# Mutations in a nanobody against a Xanthomonadaceae nucleotidyltransferase domain protein

The starting design was a nanobody (VHH) of 123 residues, modelled against a surface made mostly of loops and helices. Its target was a polymerase beta nucleotidyltransferase domain-containing protein from Xanthomonadaceae, of which the sequence here may be a single domain.

Target sequence: MDLEVIEAVLLKWARQEPIIAKIHLFGSRLRGDHRPDSDIDIAVELDLSAAPGVDFSDGFATFSRYSEHWEAELAQRLPIPVDLEFYHGPEETPILHAGLERSGKLIYEKFR

Starting nanobody: QVQLVESGGGLVQPGGSLRLSCAASGRGFEKNAINWVRQPPGKGLEWVSGISRDGNPAVYADSVEGRFTIIRDNDKKMVYLQMTSLKTEDTAVYYCAKDAPLKLLLRLQLGSEGQGTQVTVSS

Modelled complex:
Amino acid sequence: MDLEVIEAVLLKWARQEPIIAKIHLFGSRLRGDHRPDSDIDIAVELDLSAAPGVDFSDGFATFSRYSEHWEAELAQRLPIPVDLEFYHGPEETPILHAGLERSGKLIYEKFR
Amino acid sequence: QVQLVESGGGLVQPGGSLRLSCAASGRGFEKNAINWVRQPPGKGLEWVSGISRDGNPAVYADSVEGRFTIIRDNDKKMVYLQMTSLKTEDTAVYYCAKDAPLKLLLRLQLGSEGQGTQVTVSS
């Protein structure tokens, strides 16, 4: 499956999820050194103002609540597993931030 | 700065109960919400429960709601996690944190976080 097809599926999915603010593709598939069965690595930023309930964890609890559901939805649309990771900026998620700086691609942004 | 130390874990049978403790030292405990998170064997961190700085509201992950109760005592600088109706899926190392759990994950990766408290649910 081509990267462009993967991005189109992810974009369509993200537009239907009001608590997703941004989606970044990263990892081996973006670099082009992946194996055919490599996971699709996606970093997700949240719009907590659209999330129900109270979150004392700067979004981690909200991400944890929805991440299995989101991965299950994407498994119905893509033949390769999606690995969702929560991104919360360079101070809170510095390892993921460094990965995104190296080879990340912003593919969806709710508030352009 | 606040330092948090977990205790109260152990081996328990399915359906059993445990109470975990989170003891704070240093400054600022009462100014922060506190979260319990857990790391099951071979898996990443999972958020369990959170409590506001004054003890109300408290919030829970769907998987533990109705079985776990988070309680805070600011005078004693303690947070507790009362766990009942334990399942094998609850087996994990449990941590308490004042920060977002992602800062806890970073501290674990750098070897600068404490050991947490192990809960093992097994028949």

Every structure and binding effect described here is a computational prediction, not a measurement. Numbering runs sequentially along each chain and follows no antibody scheme.

The nanobody gathered A33, S52, P57 and V59 around the target's F56, while its N35 hydrogen-bonded to the F56 backbone. Binder W47 lay against target F60 and A61, and binder D62 formed a salt bridge with target R65. From the nanobody's CDR3 loop, A100 met the target's D58, P101 met S57 and F60, L102 reached F60, F86 and T93, and L106 rested on P94 and I95. Each variant was built on the current lead and compared with it, beginning with this design.

## N35R

Benchmarked against the starting design, N35R ranked lower for predicted binding. The asparagine had hydrogen-bonded to the backbone of target F56, and with arginine the complex could not be placed reliably. A short amide suits a close approach to backbone, and a long, charged side chain probably did not fit there. N35 stayed.

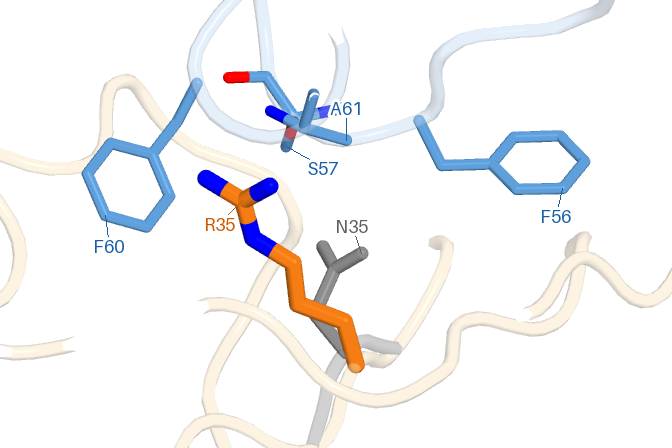
N35R laid onto the earlier pose, with the old side chain gray, the new one orange, and target F56, S57, F60 and A61 blue. These views use one predicted model apiece and draw its polar contacts as dashes; the text follows the consensus of the predictions, so the two can differ.

## L102H

In terms of predicted binding, L102H was a step backward. Leucine had sat against target F60, F86 and T93, whereas the histidine variant gave no trustworthy pose. The polar imidazole may have been a poor partner for the phenylalanine rings, with nothing gained in return. The starting design remained the lead.

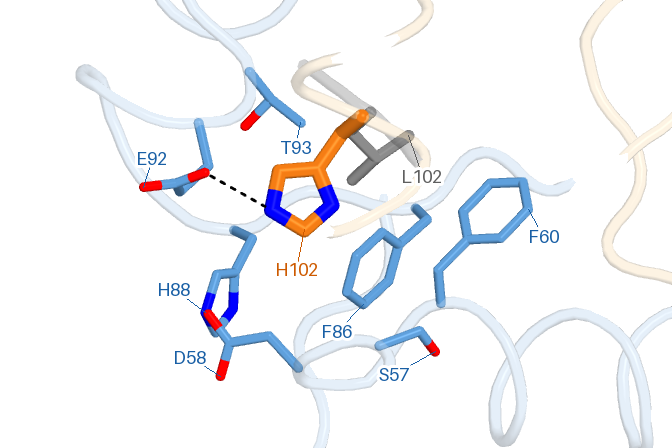
L102H among target residues including F60, F86, H88 and T93.

## R53G + P57A

R53G + P57A amounted to an upgrade in computed binding, and the variant became the current lead. Neither arginine nor glycine at binder position 53 held a lasting contact with the target. Alanine at 57 lay against target F56 as proline had, and binder A100 picked up target S57. Both mutations give the backbone more freedom, which may have let the loop settle, but their contributions could not be separated.

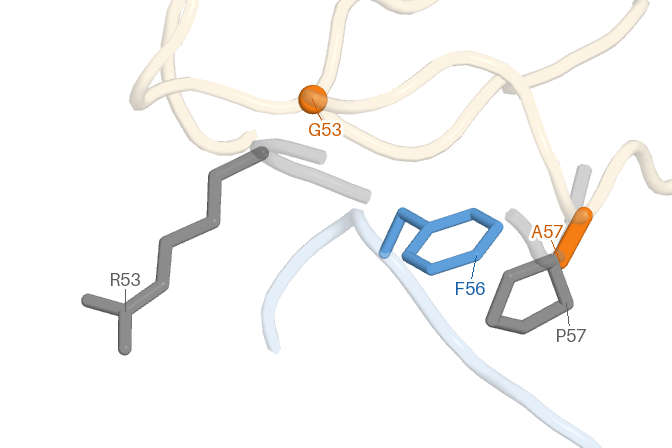
P57A and R53G with target F56.

## A33P + A57I + K103I

Relative to the current lead, A33P + A57I + K103I made the modelled interaction stronger. Binder positions 33 and 57 stayed against target F56, now offering more hydrocarbon to its ring, while isoleucine at 103 only grazed target E92, as lysine had. Elsewhere, binder L102 gained packing against T93, and A100 lost S57. A snugger fit around F56 is a plausible explanation, though no single mutation can take the credit. All three were carried forward.

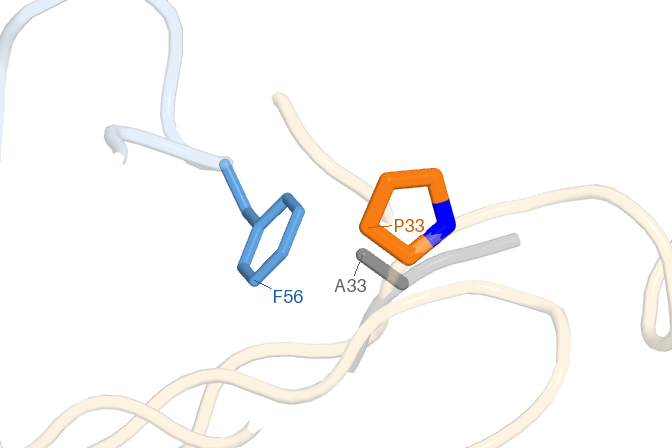
A33P beside target F56.

## P33A + D99Y

In the P33A + D99Y variant, the predicted interaction was greatly weakened. Binder P33 had touched target F56, D99 had lacked a consistent partner, and the variant yielded no dependable pose. Since alanine at 33 had been tolerated earlier, suspicion falls on the bulky tyrosine at the base of CDR3, although it was not tested alone. Neither mutation was kept.

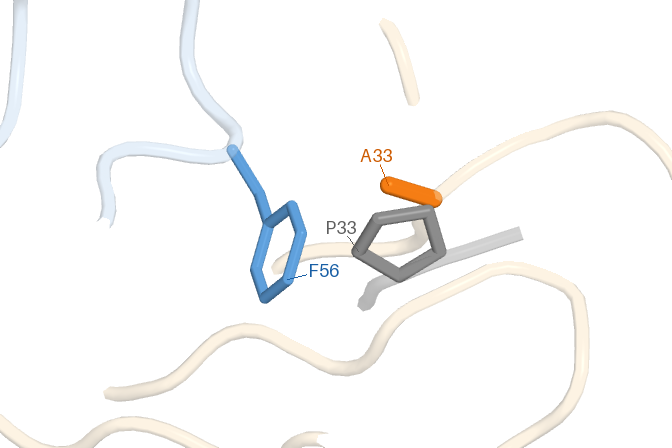
P33A beside target F56.

## A100S

Set against the current lead, A100S ranked higher for predicted binding and was adopted. In the lead, alanine had merely brushed target E92. Serine settled against target D58, while binder L102 gave up T93. A small polar side chain may be a better neighbour for aspartate, although the model showed no hydrogen bond between them.

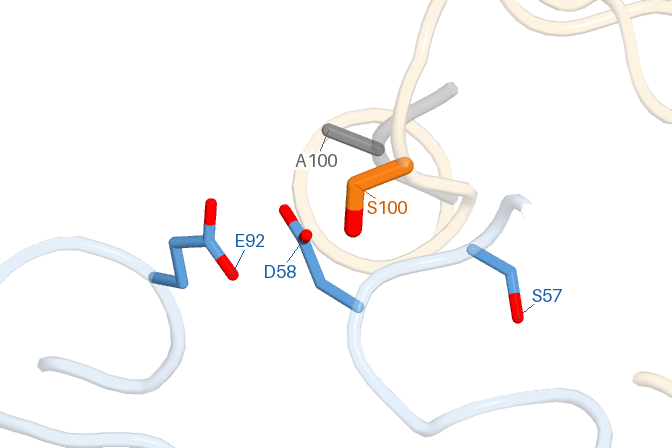
A100S with target S57, D58 and E92.

## G50I + V59W + S100N

For computed binding, G50I + V59W + S100N was a long step backward. Binder G50 had been at the edge of target F56, V59 directly against it, and S100 against target D58. With all three enlarged, no convincing pose emerged. Crowding along this target loop seems likely, but the responsible position could not be identified. The lead was unchanged.

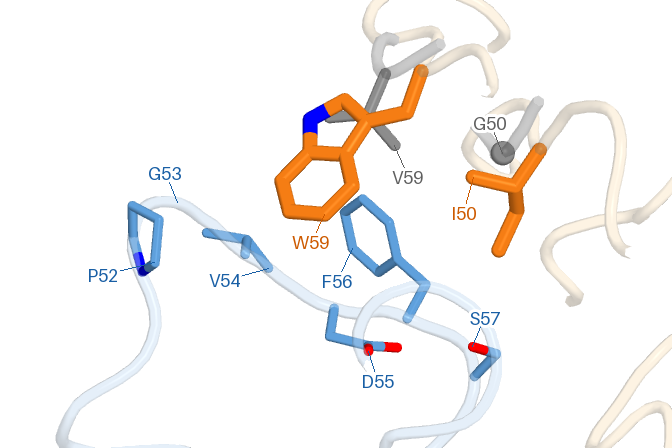
V59W and G50I alongside the target segment from P52 to S57, including F56.

## I51M + L102I + L106V

I51M + L102I + L106V came out as a downgrade to predicted binding and was dropped. Binder position 51 stayed only marginally in touch with target F56. Isoleucine at 102 kept the leucine's partners, by then target F60, F86, H88 and E92, and added D58. Valine at 106 held target P94 but no longer reached I95. That shorter reach could explain the decline, though the other mutations may have contributed.

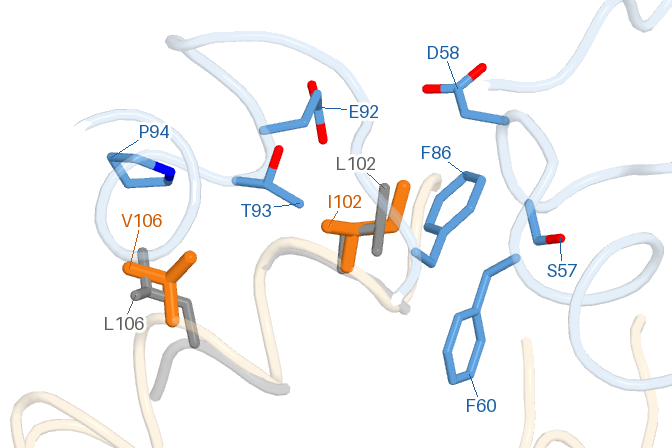
L102I and L106V with target residues including D58, F60, F86 and P94.

## P33A + L106Y

Compared with the current lead, P33A + L106Y left the modelled interaction about as strong as before. Alanine at 33 still met target F56, and tyrosine at 106 covered target P94 and I95 as leucine had. Unless opposing effects cancelled, both positions had some latitude. The lead retained P33 and L106.

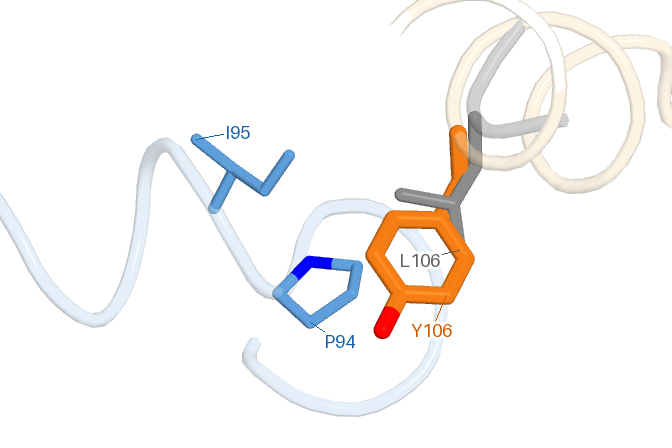
L106Y with target P94 and I95.

## L105F + L106F

With L105F + L106F, the computed interaction was weakened. Binder position 105 lost its faint contact with target F60, and phenylalanine at 106 kept P94 but let go of I95. Bulk at 106 is an unlikely explanation by itself, because tyrosine had just been accommodated there. The missing I95 contact or a disturbance from F105 may have mattered more. Both leucines stayed.

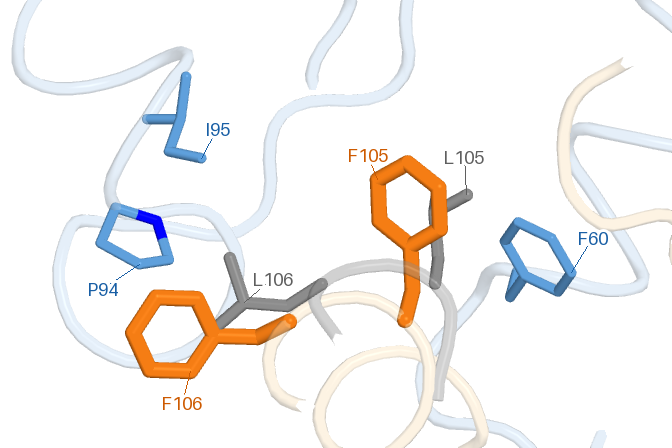
L106F and L105F with target F60, P94 and I95.

## D99M + P101Y

Benchmarked against the current lead, D99M + P101Y ranked lower for predicted binding and was set aside. Methionine at 99 lay against target S57, where aspartate had only skimmed F56 and S57. At 101, proline had met target S57 and F60, whereas tyrosine reached F60, F86 and T93. The pose shifted, binder S100 lost D58, and L102 lost F86 and H88. The new ring appeared to gain its contacts at its neighbours' expense.

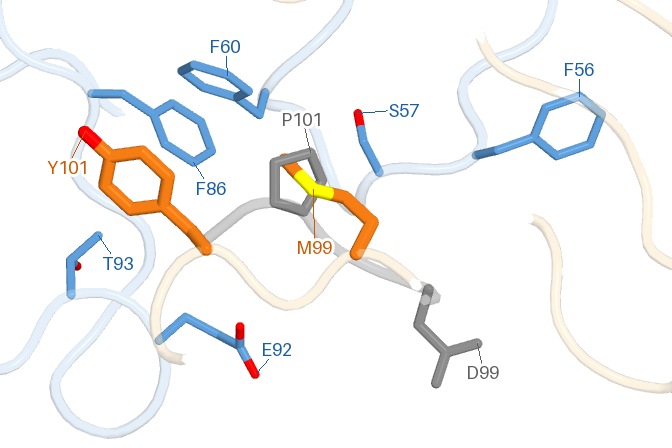
P101Y and D99M, with the old binder laid onto the new pose, near target residues including S57, F60, F86 and T93.

## S100G + L102Y

In terms of predicted binding, S100G + L102Y was an improvement, and it became the current lead. Tyrosine preserved the leucine's contacts with target F60, F86, H88 and E92, added D58, and hydrogen-bonded to the backbone of D58 and F60. Glycine at 100 traded the serine's packing against D58 for glancing contact with F56, S57 and D58. Target S57 also lost binder P101 and gained N35.

Tyrosine offers a largely nonpolar ring with a hydroxyl at its tip, so it could plausibly serve both the aromatic patch and the backbone in a way the shorter, more polar histidine could not. Glycine may have made room for it, but neither mutation was tried alone.

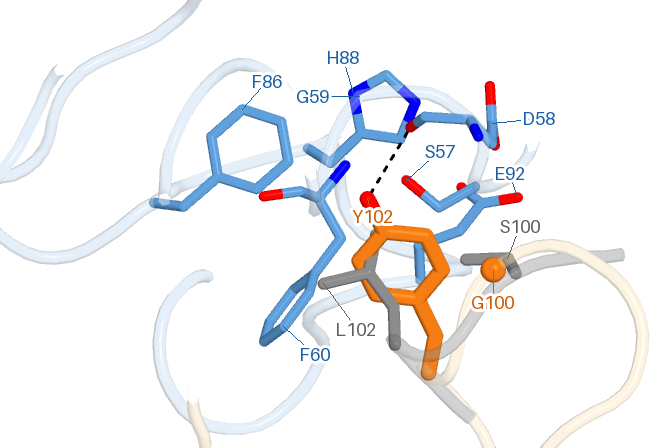
L102Y and S100G with target residues including D58, F60, F86, H88 and E92.

## L106Y

L106Y on its own was essentially neutral for computed binding. Tyrosine again spanned target P94 and I95, just as leucine did, suggesting that the larger side chain had little to add on this hydrophobic patch. L106 was retained.

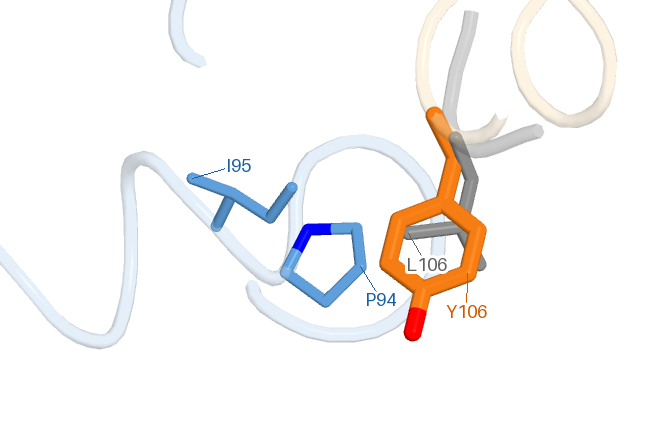
L106Y next to target P94 and I95.

## I57L + G100Y

Relative to the current lead, I57L + G100Y made the predicted interaction far weaker. Leucine at 57 kept target F56 and added V54. Where glycine had lightly touched the target loop, tyrosine at 100 extended to F60, F86 and T93. Binder Y102 lost its packing against D58 and its hydrogen bonds to the D58 and F60 backbone, which suggests that the tyrosines competed for one site. Neither mutation went forward.

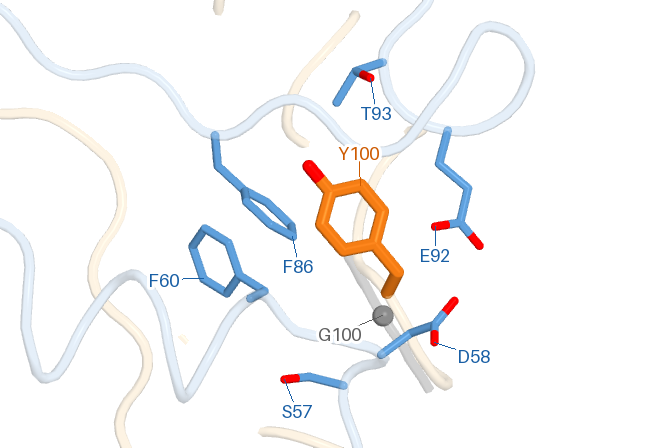
G100Y with target residues including D58, F60, F86 and T93.

## P101L

In the P101L variant, the modelled interaction was weakened. Leucine kept the proline's contact with target F60 and even added S57, so the contacts do not account for the result. Proline restricts the backbone and may have held CDR3 in a useful shape, which would also fit the earlier variant containing P101Y. P101 stayed.

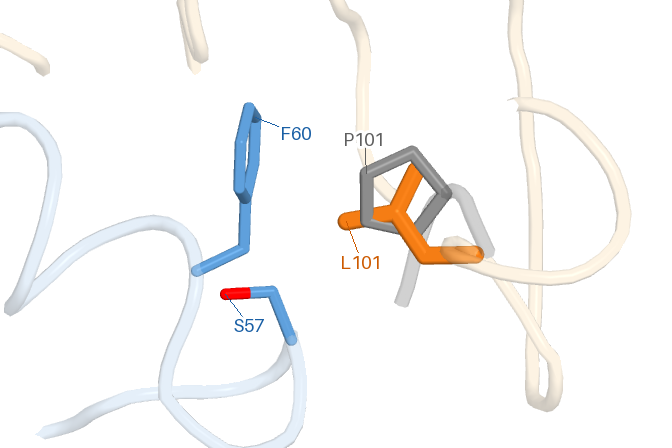
P101L with target S57 and F60.

## G100Y

Against the current lead, G100Y alone ranked far lower for predicted binding and was not kept. In place of the glycine's slight contact with target F56, S57 and D58, tyrosine pressed against F60, F86 and H88, all partners of binder Y102. Y102 lost both its packing and its backbone hydrogen bond at D58, and binder N35 lost S57. G100Y was thus enough for a large predicted loss without I57L, probably because it intruded on Y102's site.

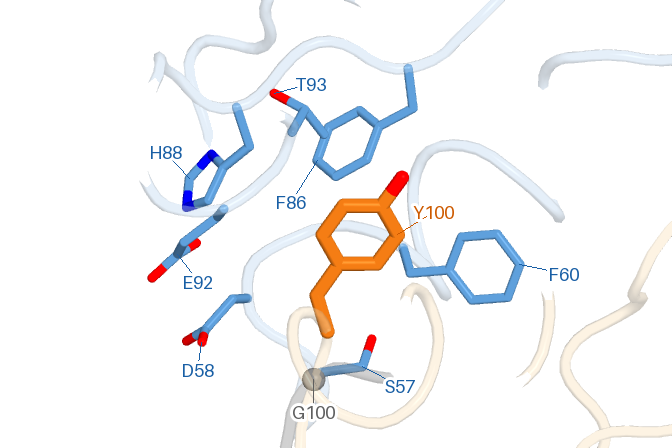
G100Y with target residues including D58, F60, F86 and H88.

## The final design

The best design overall was the lead established by S100G + L102Y. It differed from the start by A33P + R53G + P57I + A100G + L102Y + K103I, ranked far above it for predicted binding, and had a confidently modelled interface.

Final nanobody: QVQLVESGGGLVQPGGSLRLSCAASGRGFEKNPINWVRQPPGKGLEWVSGISGDGNIAVYADSVEGRFTIIRDNDKKMVYLQMTSLKTEDTAVYYCAKDGPYILLLRLQLGSEGQGTQVTVSS

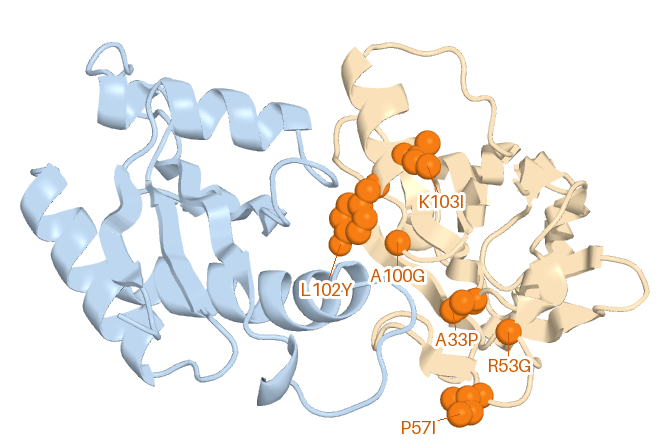
The whole final complex, with the target pale blue, the binder pale orange and the side chains that differ from the start as orange spheres.

## What this target wants from a binder

The predictions favor a close, mostly hydrophobic fit around the target's F56 and F60. In the final model, binder P33, S52, I57 and V59 surrounded F56, with alanine apparently acceptable at 33, and the short amide of N35 bonded to its backbone. Binder V37, L45, W47 and P101 covered F60, and W47 also touched A61 and made a backbone hydrogen bond to target S64.

In CDR3, they favor a small residue at 100, proline at 101 and, paired with G100, a tyrosine at 102 that lies against target F60, F86 and H88 while bonding to the D58 and F60 backbone. Position 106 is best served by a side chain spanning target P94 and I95, as leucine and tyrosine did, with binder Q109 also meeting I95.

They argue against arginine at 35, histidine at 102, replacing P101 and, most clearly, tyrosine at 100. With less certainty, since the mutations came in groups, they also discourage bulk at 50, 59 and 99, and changes at 105 and 106 that give up I95. Throughout, an added contact was no guarantee of better predicted binding, especially when it cost a neighbouring residue its own.